User: Which surface of the target does this nanobody cover? The target is an AraC family transcriptional regulator from Methylobacterium, possibly just one domain.

Target: MSDYIWERRLLRAGHQLSNIEHGHLPIGTVAYSCGFSSQAHFSRRFKAHHGMTPSEFRQAALEVAR

Starting nanobody: QVQLVESGGGSVQAGGSLRLSCAASGSISSINAMAWFRQAPGKGREGVAVIIGNTTYADAVKGRFTISQDNAKNTLYLQMNSLKPEDTAMYYCAALSPDRIRRVGGRFVFEWYWGQGTQVTVSS

The two are predicted to dock like this:
């Protein structure tokens, strides 16, 4: 029922993880800044939404930007 | 398995524009990232732009190139404006699915699917 709220949070997290200026931030810091209380929960929801874990997503985005 | 076929390459004068297309077929429902890479003669392959949620561009092409996909995600595009001679390269479409991500030590290795490439030549 609250998938809309989680979808917006996961989209914001994707924007932050793909930002080269944020590449040094721990995954947990990004999760908490986007309203998640658990990195493990965040990673599972992120993967379900984006098709990759947060770490995989970040590395793929940054490989192109380099 | 995923097959990628690029088109739209060619020769153009500096300042000109080209639009590259990449047709994807096969097991495309599992693809979660698509990208353009390029390789100039005597250089390594480098990233140009990627879609994996957000669009990300290499610094060298920001503001000049635009990556996009159609609604069915069957076709990836690269609109290239204000072309420079240094953009001369073979341009490759690439796709990534979760089963192509390997972990080696503390790093991920991405085994992209690759197209055959389309040549872009920009003359002064």
């Amino acid at each position: 029922m609250s998938d809309y709220i989680w979808e917006r949070r996961l989209l914001r997290a994707g924007h932050q993880l793909s930002n080269i200026e944020h590449g040094h931030l721990p995954i947990g810091t990004v999760a908490y800044s986007c309203g998640f209380s658990s990195q493990a929960h965040f990673s599972r929801r992120f993967k379900a939404h984006h098709g990759m874990t947060p770490s995989e997503f970040r590395q793929a985005a940054l490989e192109v930007a380099r | 398995q995923v097959q990628l076929v690029e088109s739209g390459g060619g020769s153009v004068q500096a300042g000109g524009s080209l639009r590259l297309s990449c047709a994807a077929s096969g097991s495309i429902s599992s693809i979660n990232a698509m990208a353009w890479f390029r390789q100039a003669p005597g250089k390594g392959r480098e990233g140009v732009a990627v879609i994996i949620g957000n669009t990300t561009y290499a610094d060298a092409v920001k503001g000049r190139f635009t990556i996009s996909q159609d609604n069915a995600k069957n076709t990836l595009y690269l609109q290239m404006n204000s072309l420079k001679p240094e953009d001369t390269a073979m341009y490759y479409c690439a796709a990534l699915s979760p089963d192509r991500i390997r972990r080696v030590g503390g790093r991920f290795v991405f085994e992209w699917y690759w197209g055959q490439g389309t040549q872009v030549t920009v003359s002064s």

Reply: Mainly the C-terminal helix and the loop before it. Along the helix, the binder's CDR2 meets target Phe57, Ala61, Val64 and Ala65, while CDR3 covers a more polar stretch including target Ser55, Glu56 and Gln59. Numbering is sequential along each chain, without an antibody scheme. All structures and binding effects here are computed predictions, not laboratory measurements.

User: With tyrosine in place of Val50, valine in place of Ile52 and isoleucine in place of Pro98, does the nanobody bind more or less avidly?

Reply: Far less avidly, the prediction suggests, and no reliable pose emerges. In CDR2, Val50 originally rests on target Val64, and Ile52 on target Phe57 and Ala61. Tyrosine may crowd this patch while valine underfills it. The starting design remains the parent sequence, on which the next trial builds.

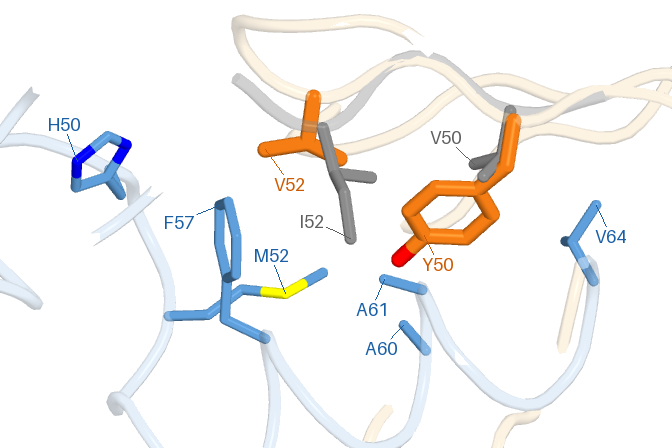
Valine in place of Ile52 and tyrosine in place of Val50, overlaid on the parent pose, with old side chains gray, new ones orange and target residues, including Phe57 and Val64, blue. Dashes in these pictures mark polar contacts in a single prediction; a bond that most other predictions lack is treated as absent in the text.

User: Suppose the binder gets glycine in place of Ile52 and aspartate in place of Ala58. What happens?

Reply: Predicted binding decreases sharply, leaving no trustworthy pose. Glycine removes the CDR2 side chain covering target Phe57, and aspartate brings charge near nonpolar target Val64 and Ala65. Either could be costly.

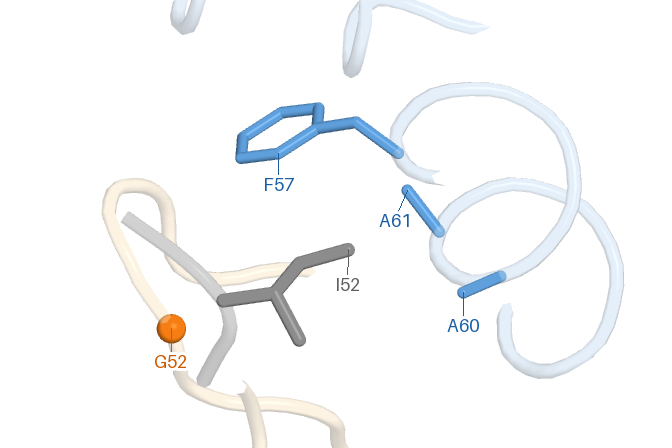
Glycine in place of Ile52, overlaid on the parent pose beside target Phe57 and Ala61.

User: Would you keep or drop phenylalanine in place of Leu96, tryptophan in place of Phe108 and isoleucine in place of Phe110?

Reply: Drop them; predicted binding suffers badly. The two original CDR3 rings line the helix from target Ser55 to Glu63. Reshaping them may spoil that fit, but without a dependable pose, contacts cannot identify the cause.

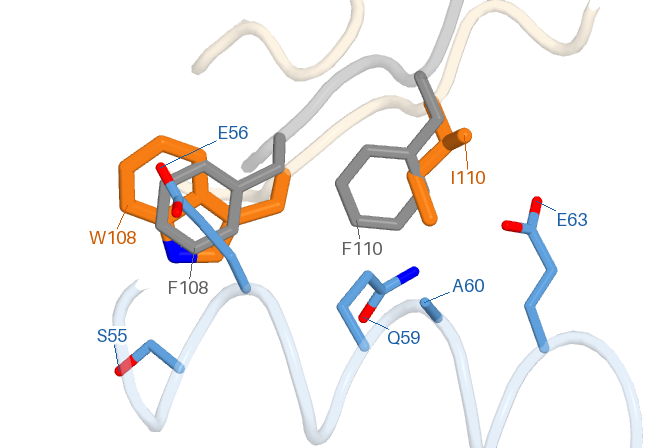
Tryptophan in place of Phe108 and isoleucine in place of Phe110, near target Glu56, Gln59 and Glu63.

User: Summarise the consequence of lysine in place of Ala33 and methionine in place of Ile101.

Reply: Greatly reduced predicted binding, with uncertain placement. Ala33 in CDR1 has no stable contact, whereas Ile101 in CDR3 leans on target Glu56. The longer replacements may not fit.

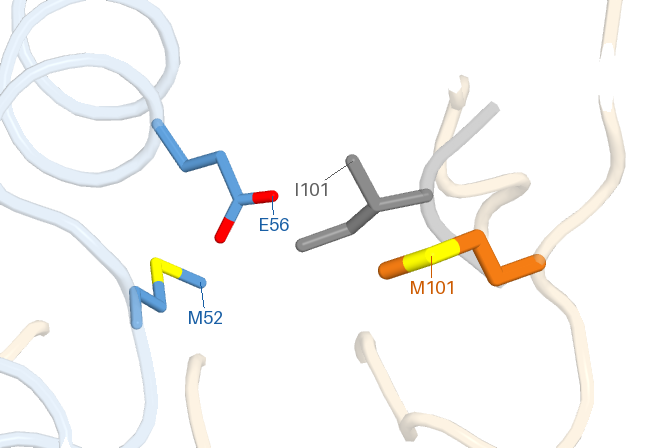
Methionine in place of Ile101, overlaid on the parent pose beside target Met52 and Glu56.

User: What is the effect of serine in place of Thr56 and tryptophan in place of Tyr57?

Reply: Positive, and strongly so in the prediction. In CDR2, Tyr57 only grazes target Ala65, but tryptophan nestles among target Leu11, Gly14, His15, His50 and Phe57. Its broad ring plausibly fills a hollow between helices, although the two swaps are not separated. Binder position 56 gives up target Ala65, and binder Asn54 stops resting against target His15. Both swaps enter the parent sequence.

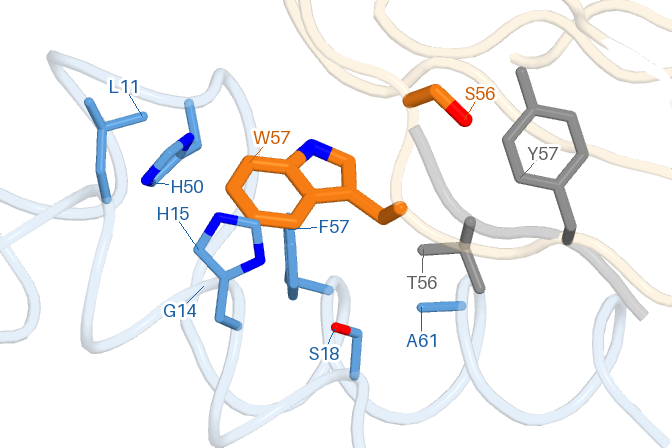
Tryptophan in place of Tyr57 and serine in place of Thr56, with the old binder overlaid on the new pose near target Leu11, His15 and Phe57.

User: Classify tyrosine in place of Trp57, alanine in place of Ile101 and glycine in place of Arg107: enhancing, neutral or detrimental?

Reply: Severely detrimental to modelled affinity, with no credible pose. This trial removes the newly seated tryptophan and trims the CDR3 side chain against target Glu56, probably weakening two separate footholds.

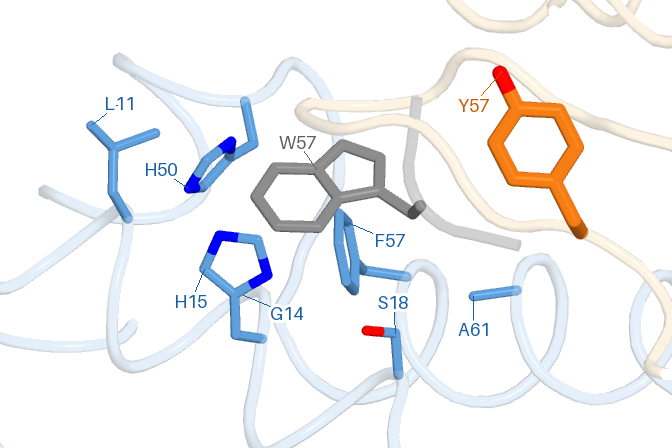
Tyrosine in place of Trp57, overlaid on the parent pose near target Leu11, His15 and His50.

User: With proline in place of Ala33, threonine in place of Val50 and threonine in place of Ile52, is binding more or less avid?

Reply: Much less avid, by prediction, and the pose is unresolved. Binder Val50 covers target Val64, and binder Ile52 now lies against target Met52 and Phe57. Threonines would put hydroxyls on these greasy surfaces, while proline may distort CDR1.

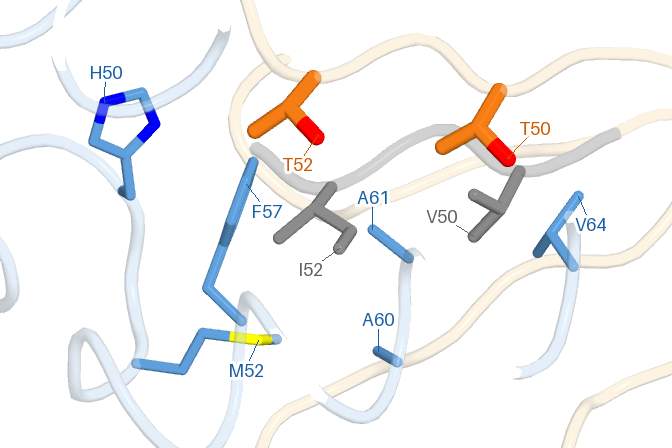
Threonine in place of both Ile52 and Val50, near target Met52, Phe57 and Val64.

User: What happens with phenylalanine in place of Ala58, proline in place of Phe108 and isoleucine in place of Phe110?

Reply: Predicted binding increases. Phe58 in CDR2 offers a larger nonpolar surface to the same partners, target Val64 and Ala65. In CDR3, Pro108 keeps its neighbours but, lacking an amide hydrogen, forms no backbone hydrogen bond to target Gln59. Binder Ile110 holds target Gln59 and Ala60 while releasing Glu63.

Elsewhere, binder Arg103 gains a hydrogen bond to target Ser55 and a salt bridge with target Glu56, and binder Trp112 reaches target Ala60. Smaller side chains may let CDR3 settle differently, but no single swap can claim the gain. All three join the parent sequence.

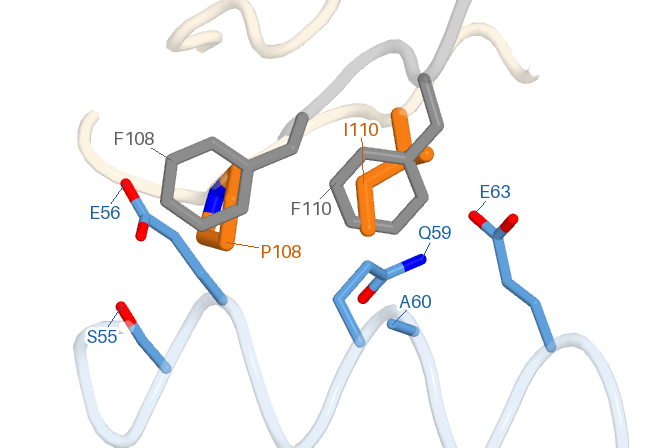
Isoleucine in place of Phe110 and proline in place of Phe108, near target Ser55, Gln59 and Ala60.

User: Keep or drop leucine in place of Asn32 and glutamate in place of Ala35?

Reply: Drop them; computed binding suffers heavily, and no convincing pose remains. In CDR1, leucine cannot reproduce Asn32's hydrogen bond to the backbone of target Gly51, and glutamate may bury a charge near target Val64.

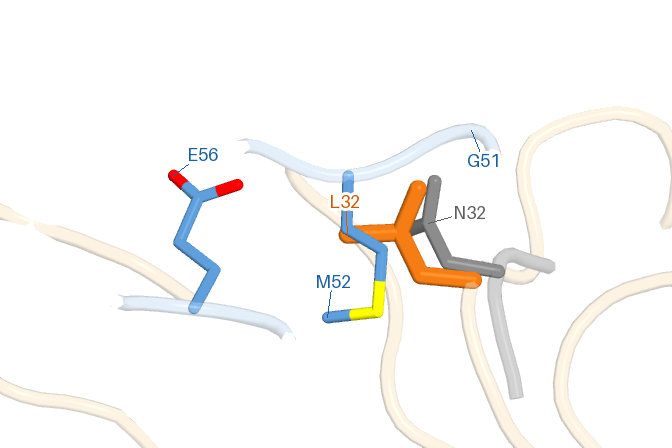
Leucine in place of Asn32, overlaid on the parent pose beside target Gly51 and Met52.

User: Sum up proline in place of Phe58 and threonine in place of Ile101.

Reply: Much weaker predicted binding. Proline abandons target Val64 and Ala65, and threonine loses target Glu56. Binder Arg103 also loses its hydrogen bond and salt bridge, suggesting that they depend on support from other residues.

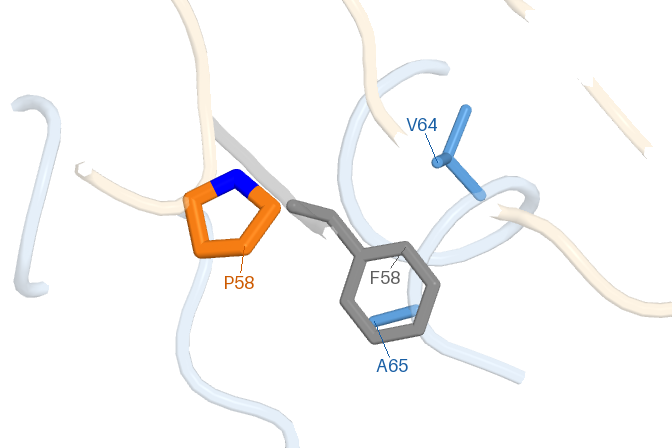
Proline in place of Phe58, near target Val64 and Ala65.

User: Briefly, what is the effect of valine in place of Ile52 and glycine in place of Ile101?

Reply: Strongly negative in the prediction, with no settled pose. Valine offers one carbon less to target Met52 and Phe57, while glycine leaves no side chain against target Glu56 and may loosen CDR3.

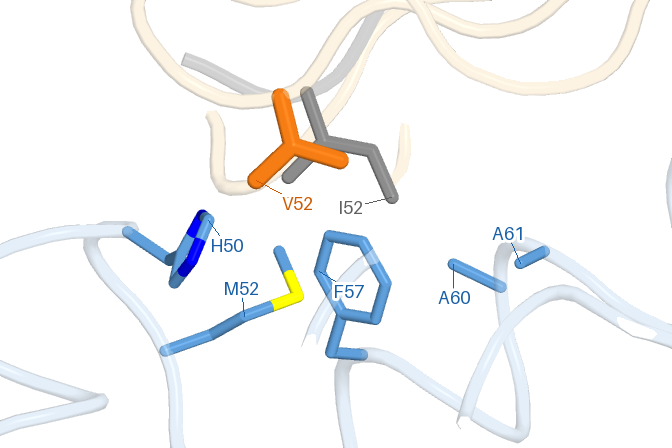
Valine in place of Ile52, near target Met52 and Phe57.

User: How would you classify glutamine in place of Asn32, threonine in place of Ile101 and serine in place of Arg107?

Reply: Detrimental to expected affinity. Glutamine still touches target Met52 but loses the bond to target Gly51, perhaps because its amide extends too far. Neither new CDR3 residue holds the target, and binder Arg103 again loses its polar links.

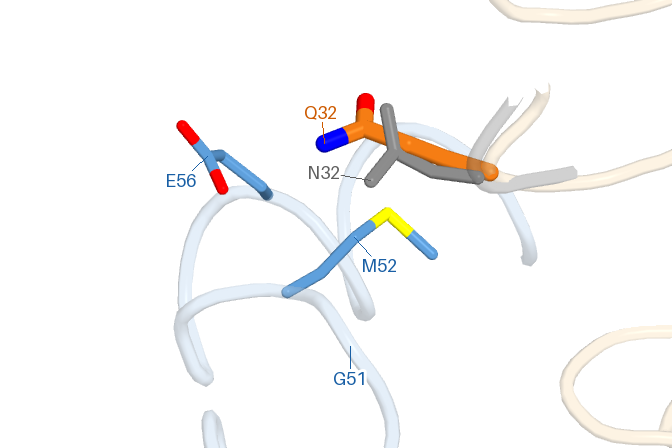
Glutamine in place of Asn32, near target Gly51 and Met52.

User: Is binding more or less avid with serine in place of Val50 and glutamate in place of Leu96?

Reply: Far less avid, as modelled, and the binder cannot be placed reliably. Its Val50 and CDR3 Leu96 cover target Val64 and Met52 respectively. Polar replacements probably suit those hydrophobic partners poorly.

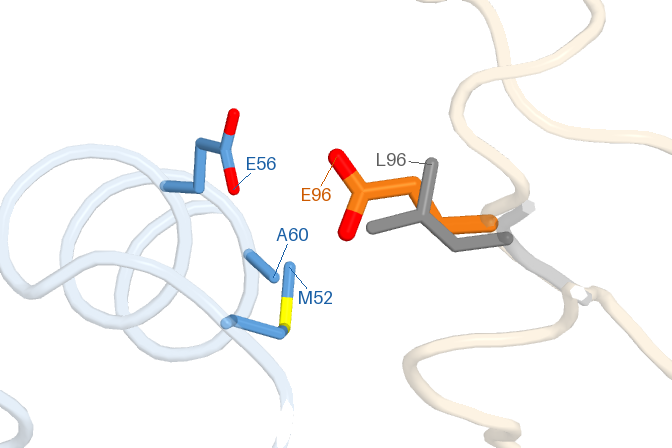
Glutamate in place of Leu96, overlaid on the parent pose near target Met52 and Glu56.

User: Suppose a trial puts tyrosine in place of Trp57 and alanine in place of Phe58. What happens?

Reply: Predicted binding falls steeply. Tyrosine keeps none of tryptophan's contacts, and alanine merely brushes target Val64 and Ala65. Binder Asn54 gains a hydrogen bond and packing with target His15, apparently too little to replace the two CDR2 rings.

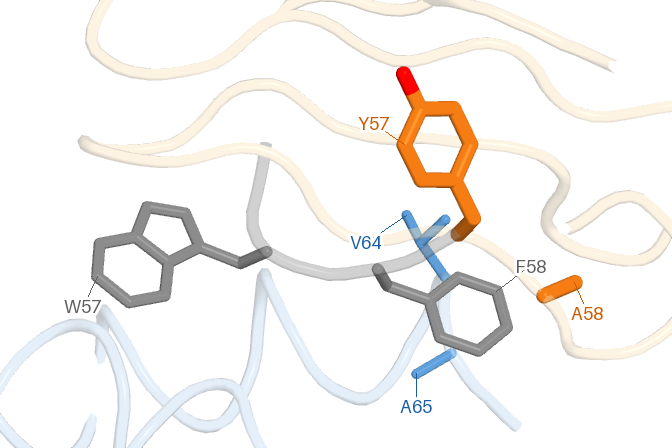
Tyrosine in place of Trp57 and alanine in place of Phe58, with the old binder overlaid on the new pose near target Val64 and Ala65.

User: Would you keep alanine in place of Phe58, valine in place of Ser97 and glycine in place of Ile101?

Reply: Drop them; modelled binding suffers greatly, with no clear pose. Binder Ser97 has no lasting contact, so the likelier cost is stripping side chains from against target Val64, Ala65 and Glu56.

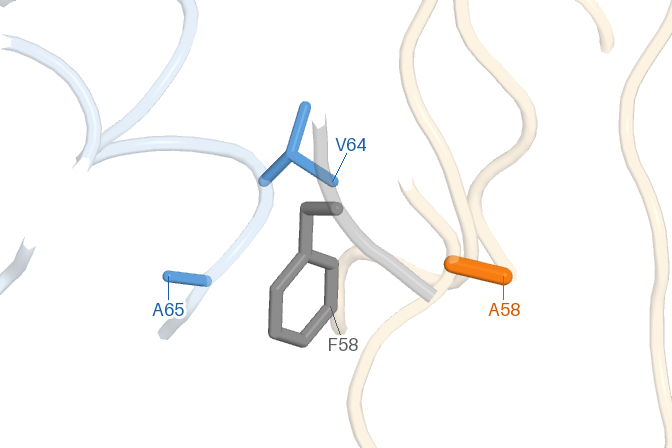
Alanine in place of Phe58, near target Val64 and Ala65.

User: Summarise tyrosine in place of Asn32, leucine in place of Arg107 and asparagine in place of Trp112.

Reply: Sharply reduced predicted binding, without a reliable pose. In CDR3, Trp112 covers target Ala60 and Val64 and hydrogen-bonds to target Glu63, a span asparagine is unlikely to match. Tyrosine may also break the bond to target Gly51.

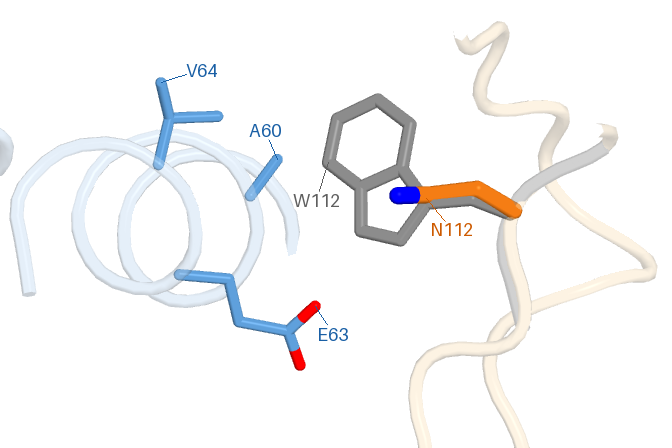
Asparagine in place of Trp112, overlaid on the parent pose near target Ala60, Glu63 and Val64.

User: How do leucine in place of Ala35 and tryptophan in place of Leu96 affect binding?

Reply: Negatively, by a wide predicted margin. Binder Ala35 skims target Val64, and binder Leu96 rests on target Met52. Both swaps add hydrophobic bulk, so crowding is plausible, though there is no firm pose to confirm it.

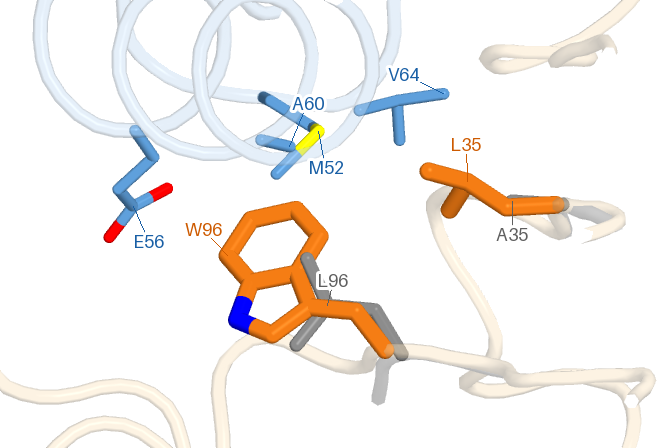
Tryptophan in place of Leu96 and leucine in place of Ala35, overlaid on the parent pose near target Met52 and Val64.

User: Classify alanine in place of Val50, valine in place of Trp57 and glycine in place of Pro108.

Reply: Detrimental to computed affinity. Alanine retains target Val64, but valine reaches only target Ser18 and Phe57, vacating most of tryptophan's hollow. Binder Gly108 and Gly47 gain backbone hydrogen bonds to target Gln59 and Val64 respectively. These seem not to offset the emptier hollow and the loss of binder Arg103's links.

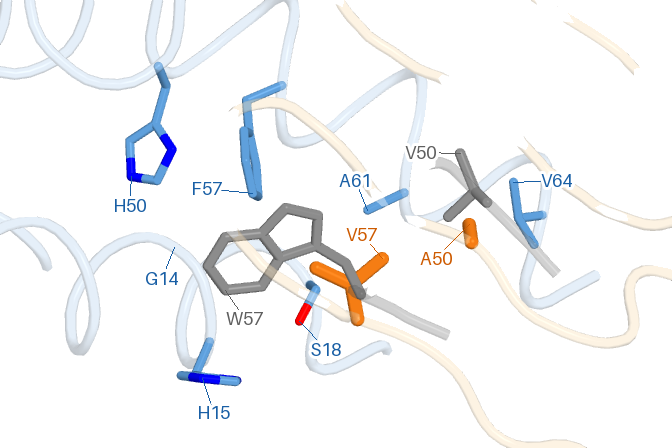
Valine in place of Trp57 and alanine in place of Val50, near target Ser18, Phe57 and Val64.

User: With isoleucine in place of Asn32, lysine in place of Pro108 and tyrosine in place of Ile110, is binding more or less avid?

Reply: Less avid, the prediction suggests. Isoleucine touches target Met52 and Glu56 but loses the bond to Gly51, and lysine finds no steady partner. Tyrosine hydrogen-bonds to target Glu56 and, through its backbone, to target Gln59. Binder Ile101 and Arg103 lose their contacts, possibly displaced by it.

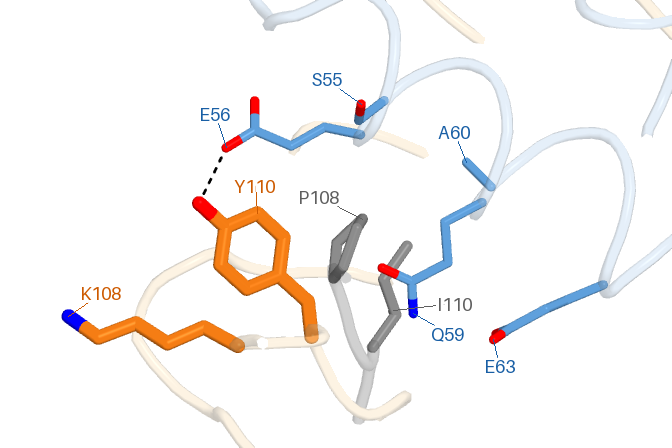
Tyrosine in place of Ile110 and lysine in place of Pro108, near target Glu56 and Gln59.

User: Which design is best overall?

Reply: The parent sequence carrying Ser56, Trp57, Phe58, Pro108 and Ile110. Its predicted binding is far better than the starting design's, with moderate confidence in the interface.

Final nanobody: QVQLVESGGGSVQAGGSLRLSCAASGSISSINAMAWFRQAPGKGREGVAVIIGNTSWFDAVKGRFTISQDNAKNTLYLQMNSLKPEDTAMYYCAALSPDRIRRVGGRPVIEWYWGQGTQVTVSS

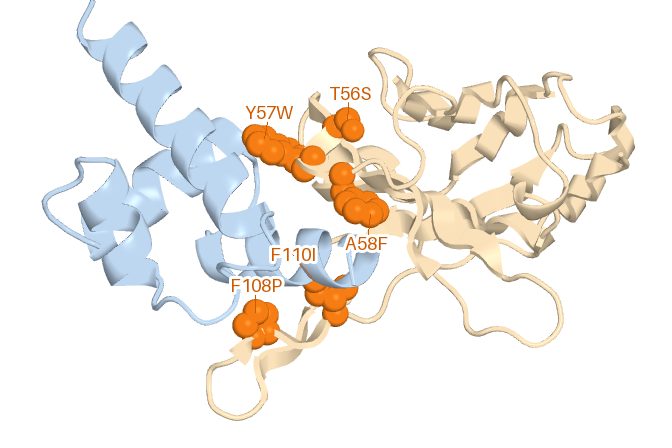
The final complex, with the target pale blue, the binder pale orange and side chains that differ from the start as orange spheres.

User: What does this target want from a binder?

Reply: The predictions favor a hydrophobic CDR2: tryptophan at 57 between target His15, His50 and Phe57, phenylalanine at 58 and valine at 50 around target Val64, and isoleucine at 52 against target Met52 and Phe57. The binder's framework Phe37 also covers target Val64, and its CDR1 Asn32 supplies a short amide for the backbone of target Gly51.

In CDR3, they favor moderately sized nonpolar residues at 96, 101, 108 and 110, tryptophan at 112, and arginine at 103 for target Ser55 and Glu56. They disfavor polar groups on the hydrophobic patch, extra bulk at binder positions 35, 50 and 96, and smaller residues at 52, 57, 58 and 101. Because every trial combines swaps, each of these preferences is an inference.